Student: A tyrosine at the end of a helix stands out in this site on the target, a single-stranded DNA-binding protein from Bacillales.

The target reads: MDCLKLAIQEVENLNPGEMFLVKDLFKGYEWNRLAIGDRRSLGALFLHEVKYGELSGVIEIGIKSSANQQQYKKR

The starting antibody Fv reads: VH: QVQLVQSGAEVKKPGASVKVSCKAFGYTFTNNIMHWVRQAPGQGLEWVGWINVHLGTTRYAQKFQGRVTMTRDTSISTAYMELSRLRSDDTAVYYCARGNIVLGSALDSWGQGTMVTVSS VL: DIQMTQSPSSVSASVGDRVTIACQASQYIDDELNWYQQRPGKAPQLLIYKATSLHSGVPSRFSGSGSGTDFTLTINSLQPEDFATYYCQQPMRKADTFGGGTKLEIK

Backbone model:
């Protein structure tokens, strides 16, 4: 399963101003199937794409949630 | 245990191309970014570009745009950098380095370097 | 592009000395600044990431400080193995940028 490509594609469905966590880009059962290590790798790769890659200028880096998860915002 | 092993030294004439390989060991190759950095003799480090190993997407430093191509073969955990239309000031050691986003996108593992010499 | 200016370009020091190396970014980069050590004939090695965090296995005599545009690498009680060239690097923008390097030589 190409989770990073799926996450990048799902960003296209967000409205400007919407806040989200990477897990919000998946159905609950899709997210629950991922091993912990795969979730961490996905989070790191997604952040890279926001900072330097295909999502640069499309997604803003937000404040971390109270559960210490990186929040993002669609521009 | 992370290790990056690069291909051997190359001697090229001006106008030729060179393709350097970088084989990765000890980590999940497809979930990472690979950078290429060069160092001319007696000079500092110069960033060439990166490839997102997962996506195959690339970003190159402007001075190399149009002359460099970065690729990978996920079946053998190997990244490649090809530099075309070589000239004498391309003589340098070329390094591959893993970009670790968790560590502030730091280059936390480096290959041993590949010397590319361009001379007539 | 963000330009990274390192100073000094070289420094001569003795074992046991305290050495400070500066790195200045041309634009605000928050704490997105990494430090590398390159011993002669070797590939660079990561020392410090995110301005202040020591990479695994790096001796505590190394420390990093700063944020924004002005950063410092400090080596307390210099050891023989610390004679090398040091580079700062920012990875934040579209292209990675290295400082010009600081060569630390034995006096």
């Amino acid at each position: 399963m190409d989770c990073l490509k799926l996450a990048i594609q799902e960003v296209e469905n967000l409205n400007p101003g919407e806040m989200f966590l990477v897990k919000d880009l998946f159905k609950g059962y899709e997210w629950n199937r991922l091993a912990i290590g795969d979730r961490r790798s996905l989070g790191a790769l997604f952040l890279h794409e926001v900072k330097y890659g295909e999502l640069s200028g499309v997604i803003e880096i937000g404040i971390k949630s109270s559960a210490n998860q990186q929040q993002y915002k669609k521009r | 245990q992370v290790q990056l092993v690069q291909s051997g030294a190359e001697v090229k004439k001006p106008g030729a191309s060179v393709k350097v390989s970088c084989k990765a060991f000890g980590y999940t190759f497809t979930n990472n970014i690979m950078h290429w950095v060069r160092q001319a003799p007696g000079q500092g480090l110069e960033w060439v570009g990166w490839i997102n190993v997962h996506l195959g997407t690339t970003r190159y430093a402007q001075k190399f745009q149009g002359r460099v191509t970065m690729t990978r073969d996920t079946s053998i955990s190997t990244a490649y950098m090809e530099l075309s239309r070589l000239r004498s000031d391309d003589t340098a050691v070329y390094y591959c380095a893993r970009g670790n986003i968790v560590l502030g996108s730091a280059l936390d593992s480096w290959g041993q370097g590949t010397m590319v010499t361009v001379s007539s | 592009d963000i330009q990274m200016t390192q100073s000094p370009s070289s420094v001569s020091a003795s074992v046991g000395d305290r050495v400070t190396i500066a790195c200045q970014a041309s634009q605000y980069i928050d704490d997105e600044l990494n430090w590398y050590q390159q011993r002669p004939g070797k590939a660079p090695q990561l020392l410090i990431y995110k301005a202040t965090s020591l990479h695994s296995g790096v001796p505590s005599r190394f420390s990093g400080s700063g944020s924004g545009t002005d950063f410092t690498l400090t080596i307390n009680s210099l050891q023989p193995e610390d004679f090398a060239t040091y580079y700062c690097q920012q990875p934040m923008r579209k292209a990675d940028t290295f400082g010009g390097g600081t060569k630390l030589e034995i006096k």

How do they meet?

Tutor: Numbering sequentially along each chain, that tyrosine is target Tyr52, and the binder's heavy Trp50, heavy Arg59 and light Pro91 gather around it. The heavy loops also cover the same helix from Ala44 to Glu49 and reach the target's N-terminal stretch. However plausible, all structures and binding effects here are computed, not measured.

Student: Each step is compared with the incumbent, the best design so far. Is it correct that heavy Asn31Arg + Ser105Phe outperforms the start?

Tutor: No, predicted binding is on par, so the start stays. In CDR-H1, Arg31 trades contact with target Leu45 for a salt bridge to Asp38 and contact with Ser41. In CDR-H3, Ser105 only grazes target Tyr52, whereas Phe105 lies against Ala44, His48 and Tyr52. The added contact brings no net benefit.

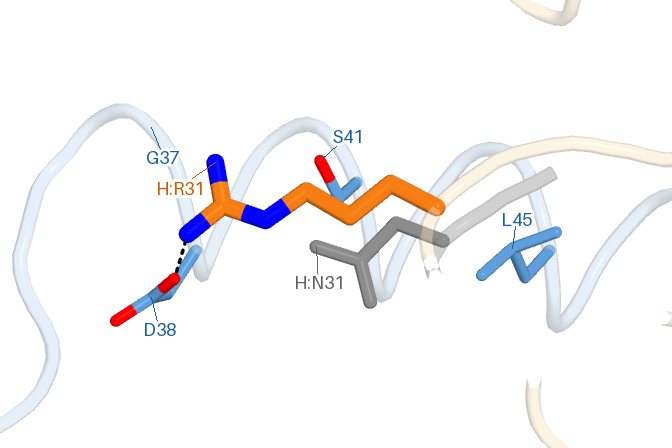
Heavy Asn31Arg is shown near target Asp38, Ser41 and Leu45, with the old side chain gray, the new one orange and the target residues blue. Throughout, dashed lines are the polar contacts of just the one model drawn; the description keeps to bonds found in a majority of the models.

Student: How does heavy Ile101Asp affect the thermodynamic favorability of binding?

Tutor: It is predicted to go down. Ile101 in CDR-H3 rests on target Ala44, Leu45 and His48, while the aspartate variant cannot be placed reliably. Burying a charge on that largely nonpolar patch is probably costly.

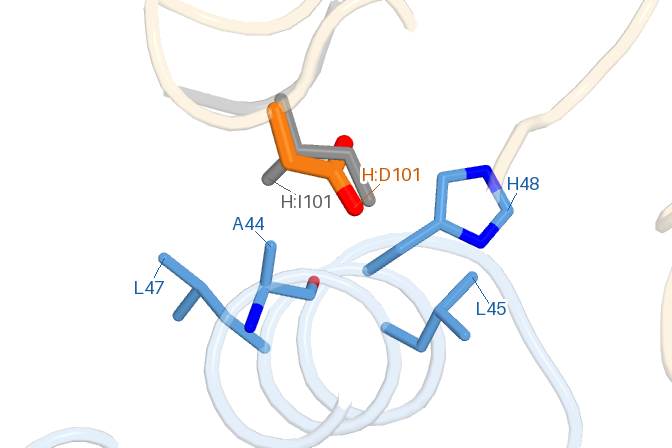
Heavy Ile101Asp is laid onto the earlier design's pose beside target Ala44, Leu45 and His48.

Student: Would heavy Ile33Leu + light Met92Gly be worth keeping?

Tutor: Not especially; modelled binding barely changes. Heavy Leu33 meets target His48 as isoleucine does, and light residue 92 hardly reaches target Tyr52 either way. Light Arg93 gains hydrogen bonds to the target backbone at Val50 and Lys51, but heavy Trp50 loses touch with target Tyr52 and Gly53. These changes may cancel.

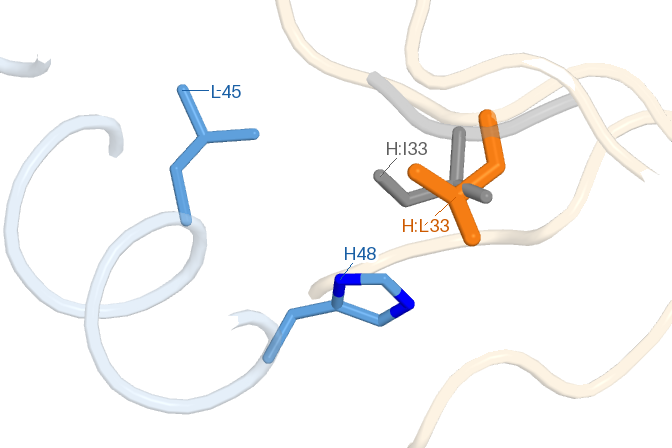
Heavy Ile33Leu is shown with target Leu45 and His48.

Student: Does heavy Ile33Tyr make the binder stickier?

Tutor: No, it is expected to be less sticky. Isoleucine at this CDR-H1 position sits against target His48, and the tyrosine variant has no dependable pose. Since leucine is tolerated in the previous pair, the space may suit an aliphatic side chain but not a large ring.

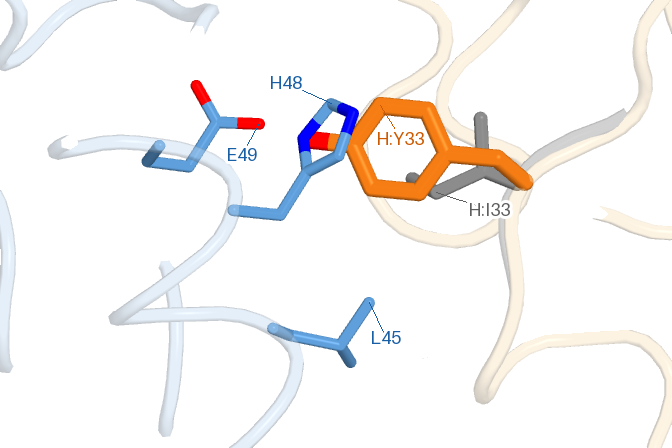
Heavy Ile33Tyr is laid onto the earlier design's pose near target Leu45, His48 and Glu49.

Student: Does heavy Arg59Ser make the association less stable?

Tutor: Yes, the computed association is less stable. Arg59 in CDR-H2 hydrogen-bonds to the backbone of target Tyr52. Serine is presumably too short to do so, though the variant's placement is too uncertain to confirm that.

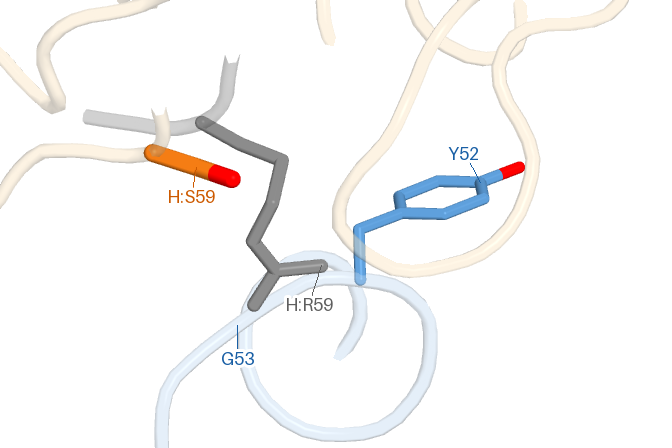
Heavy Arg59Ser is shown with target Tyr52 and Gly53.

Student: Will heavy His54Tyr + Val102Phe let the binder engage more strongly?

Tutor: Yes, far more strongly by prediction, and this becomes the incumbent. In CDR-H2, Tyr54 keeps histidine's hydrogen bond to target Asp2 and its contact with Asp2 and Leu4, then adds Leu45 and a hydrogen bond to the Cys3 backbone. In CDR-H3, Val102 has no lasting contact, whereas Phe102 lies across target Arg40, Ser41 and Ala44. Both rings plausibly cover unused surface, but this step cannot divide the credit.

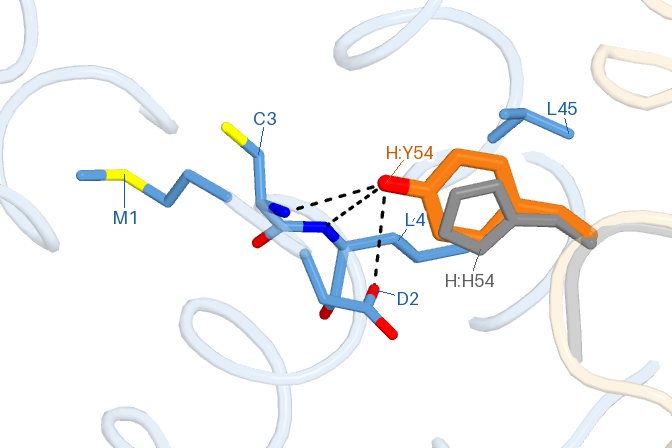
Heavy His54Tyr is shown with target Asp2, Cys3, Leu4 and Leu45.

Student: Is it fair to say heavy Asn31Tyr + Tyr54Ile outperforms that incumbent?

Tutor: No, predicted performance is level, so neither is kept. Ile54 gives up tyrosine's contacts and touches only target Met1. Tyr31 retains target Ser41, reaches Met1 and hydrogen-bonds to Asp38, while heavy Arg59 and light Pro91 regain hydrogen bonds to target Tyr52. Those gains may offset the loss.

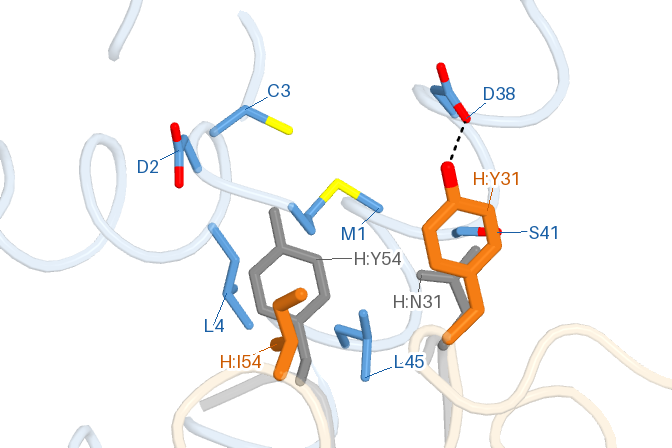
Heavy Asn31Tyr + Tyr54Ile is shown with target Met1, Asp2, Leu4, Asp38 and Ser41.

Student: What happens to the favorability of binding with heavy Asn31Val + light Pro91Ile?

Tutor: It falls in the model. Heavy Val31 touches target Ser41 just as asparagine does. In CDR-L3, Ile91 replaces proline's packing against target Tyr52 with a hydrogen bond from its own backbone, and heavy Arg59 switches from the backbone of target Gly53 to that of Tyr52. Losing proline's ring may matter, but neither substitution is isolated.

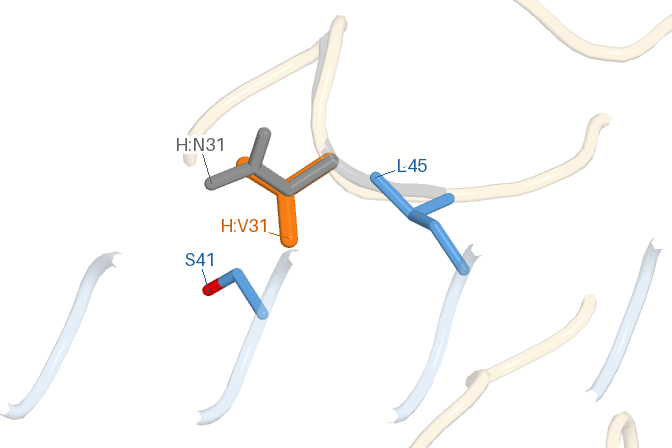
Heavy Asn31Val is shown with target Ser41 and Leu45.

Student: If heavy Phe102Leu + light Arg93Leu were adopted, would it be worth keeping?

Tutor: No, predicted binding declines. Heavy Leu102 merely brushes target Ala44, where phenylalanine covers Arg40, Ser41 and Ala44. Light Leu93 loses arginine's contact with target Ser56 and scarcely reaches Tyr52. Either loss could contribute.

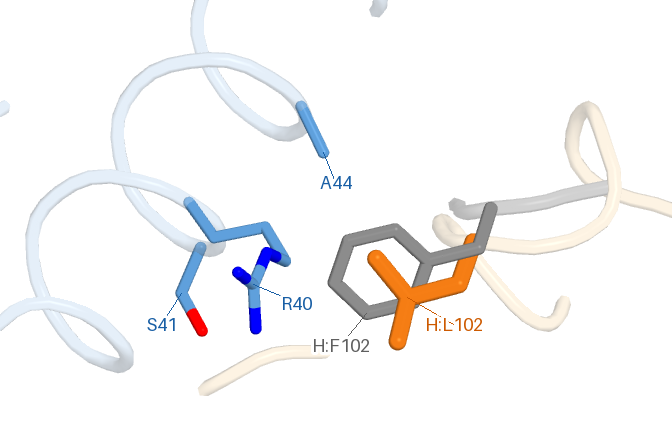
Heavy Phe102Leu is shown with target Arg40, Ser41 and Ala44.

Student: Does light Arg93Phe alone make it stickier?

Tutor: No, about equally sticky in the model, and the incumbent stays. Phe93 also loses target Ser56 and only skims Tyr52. That contact seems dispensable, which points to heavy Phe102Leu as the likelier cause of the previous decline.

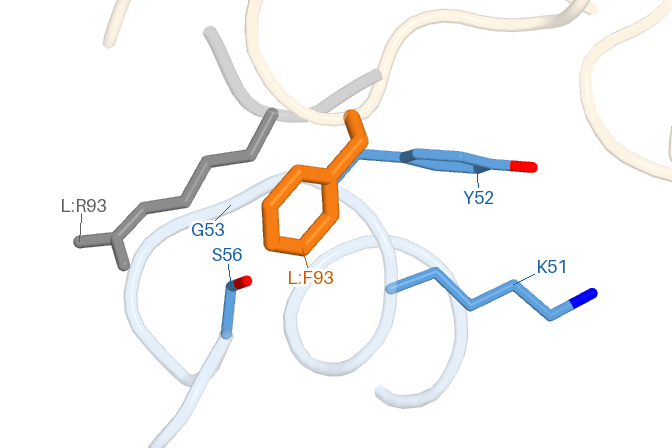
Light Arg93Phe is shown with target Lys51, Tyr52 and Ser56.

Student: Does heavy Asn31Thr + Asn52Lys destabilize the association?

Tutor: Yes, it is predicted to be far less stable. Thr31 still touches target Ser41, and Lys52 in CDR-H2 turns asparagine's hydrogen bond with target Glu49 into a salt bridge. But the binder shifts, and despite some new contacts elsewhere, heavy Trp50 comes away from target His48, Tyr52 and Gly53. The longer lysine may force that shift, although it is not tested alone.

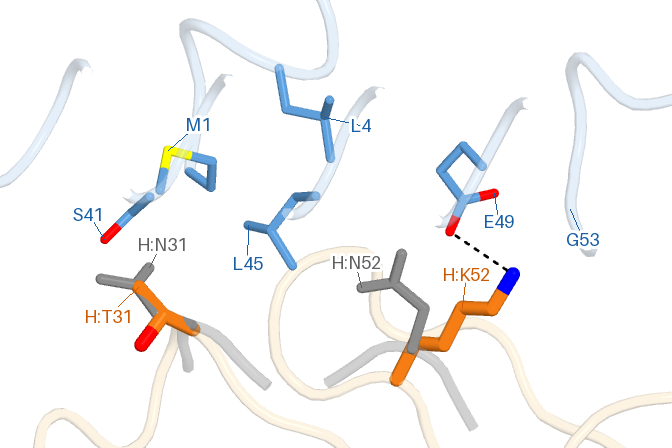
Heavy Asn31Thr + Asn52Lys is shown with target Ser41, Leu45, Glu49 and Gly53.

Student: Will heavy Trp50His + light Pro91Val give stronger engagement?

Tutor: No, computed engagement is weaker. Heavy His50 keeps target His48 and Tyr52 but misses Gly53. Light Val91 exchanges packing against target Tyr52 for a backbone hydrogen bond, and heavy Arg59 gains a bond to that tyrosine's backbone. Thinner packing around it may be the cost, from either substitution or both.

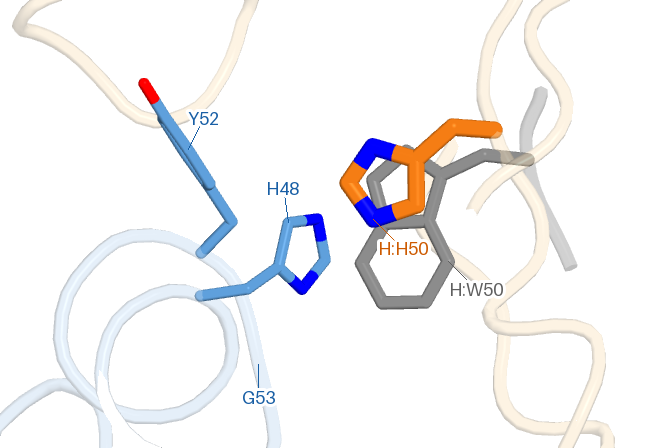
Heavy Trp50His is shown with target His48, Tyr52 and Gly53.

Student: Is it correct that heavy Ser105Asn outperforms the incumbent?

Tutor: No, it is predicted to underperform by a wide margin. Serine lightly touches target His48 and Tyr52, and asparagine only His48. The contacts do not explain so large a drop, and neither does size alone, since phenylalanine is tolerated here in the first step.

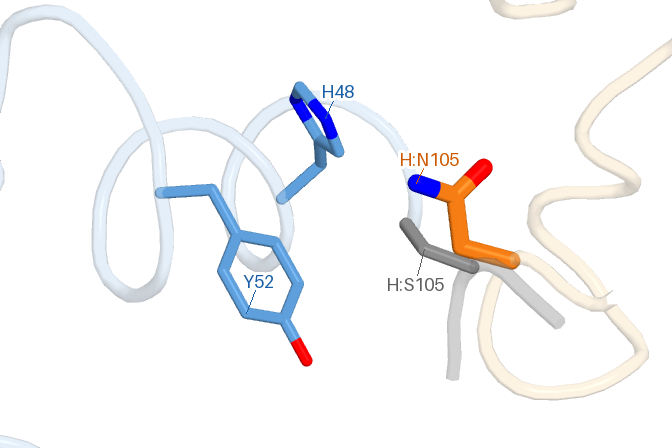
Heavy Ser105Asn is shown with target His48 and Tyr52.

Student: How does heavy Phe102Ser affect the favorability of binding?

Tutor: It drops steeply in the prediction. Serine makes no sustained contact, leaving phenylalanine's patch on target Arg40, Ser41 and Ala44 behind. This substitution stands alone, so it shows that Phe102 matters, probably because a broad ring spans helix surface that valine, leucine and serine cannot.

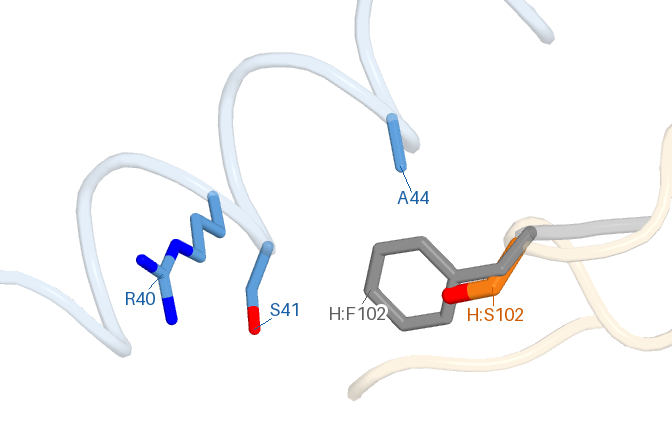
Heavy Phe102Ser is shown with target Arg40, Ser41 and Ala44.

Student: Would heavy Tyr54Arg be worth adopting?

Tutor: Yes, predicted binding improves, and it joins the incumbent. Arg54 keeps contact with target Asp2, Leu4 and Leu45, and replaces tyrosine's hydrogen bonds with a salt bridge to Asp2. Its long stem probably suits the leucines while its positive tip complements the acid.

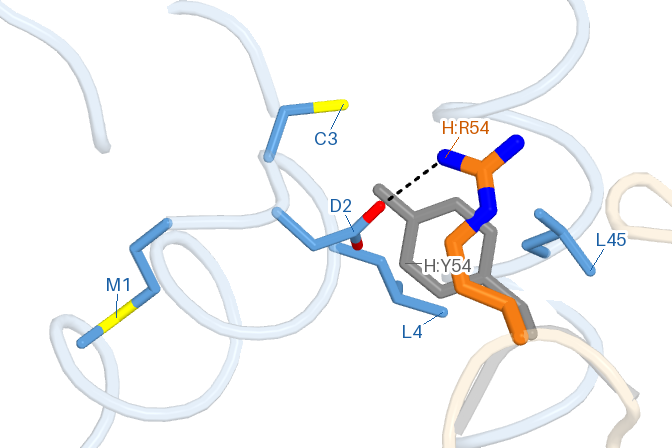
Heavy Tyr54Arg is shown with target Asp2, Cys3, Leu4 and Leu45.

Student: Does heavy Ile101Val + light Met92Gly make the binder stickier?

Tutor: Yes, stickier by prediction, and both carry forward. Heavy Val101 touches target Ala44 and His48 instead of Ala44 and Leu45. Light Gly92 still hardly meets target Tyr52, but light Arg93 now hydrogen-bonds to the target backbone at Val50 and Lys51 and rests on Ser56. Heavy Arg59 loses its bond to target Gly53. Glycine may let CDR-L3 adjust, as the same new bonds accompany it when paired with heavy Ile33Leu. That pair only draws level, so neither substitution here earns sole credit.

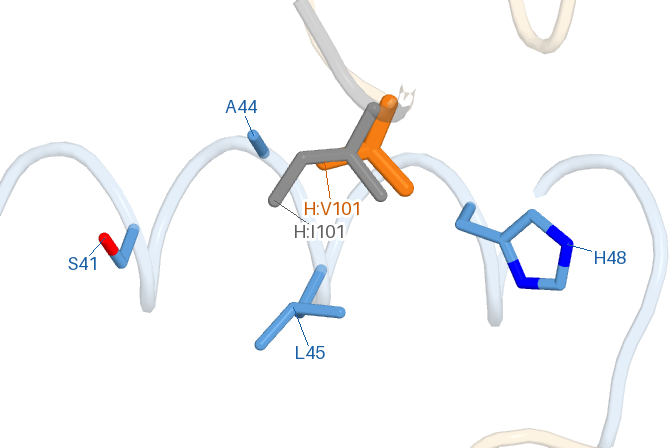
Heavy Ile101Val is shown with target Ala44, Leu45 and His48.

Student: Does heavy Trp50Thr + light Pro91Leu make the association less stable?

Tutor: No, modelled stability is about the same, and the incumbent stays. Heavy Thr50 loses tryptophan's hold on target His48, Tyr52 and Gly53, and light Arg93 loses its bonds to target Val50 and Lys51. However, light Leu91 keeps packing against target Tyr52, heavy Arg59 joins it there, heavy Ser105 hydrogen-bonds to target His48, and light Glu32 leans on target Lys51. These contacts may compensate.

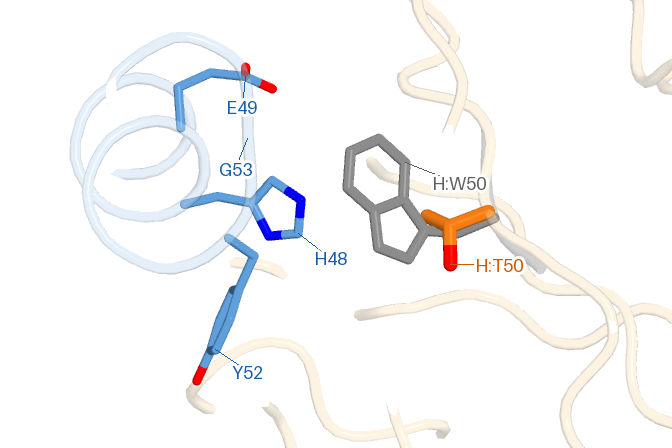
Heavy Trp50Thr is shown with target His48, Tyr52 and Gly53.

Student: Which design ranks best overall?

Tutor: The one carrying heavy His54Arg + Ile101Val + Val102Phe and light Met92Gly. It is predicted to bind far better than the start, and its interface is modelled with confidence.

Its sequence is: VH: QVQLVQSGAEVKKPGASVKVSCKAFGYTFTNNIMHWVRQAPGQGLEWVGWINVRLGTTRYAQKFQGRVTMTRDTSISTAYMELSRLRSDDTAVYYCARGNVFLGSALDSWGQGTMVTVSS VL: DIQMTQSPSSVSASVGDRVTIACQASQYIDDELNWYQQRPGKAPQLLIYKATSLHSGVPSRFSGSGSGTDFTLTINSLQPEDFATYYCQQPGRKADTFGGGTKLEIK

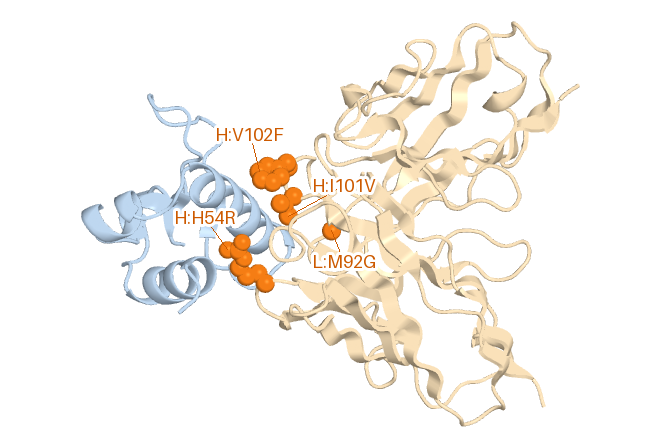
The whole final complex is shown with the target pale blue, the binder pale orange and the side chains that differ from the start as orange spheres.

Student: So what does this target want from a binder?

Tutor: Along the target helix, the predictions favor an aromatic ring at heavy 102 over Arg40 and Ala44, and aliphatic side chains at heavy 101 and 33 against His48. At heavy 54 they favor arginine, pairing with target Asp2, while heavy Leu55 covers target Leu4 and Ile8. Heavy Asn52 gives target Glu49 a short, neutral hydrogen-bonding partner.

Around target Tyr52, they favor heavy Arg59 reaching the backbone and a side chain at light 91 that packs against the tyrosine, as proline and leucine do. Light Gly92 with Arg93 is favored in the company of heavy Val101. Heavy Trp50 makes broad contact but appears replaceable in one combination, and no pair involving heavy 31 improves on its incumbent.

The predictions disfavor aspartate at heavy 101, tyrosine at heavy 33, serine at heavy 59, asparagine at heavy 105 and smaller side chains at heavy 102. On the weaker evidence of paired substitutions, they also disfavor lysine at heavy 52 and valine or isoleucine at light 91.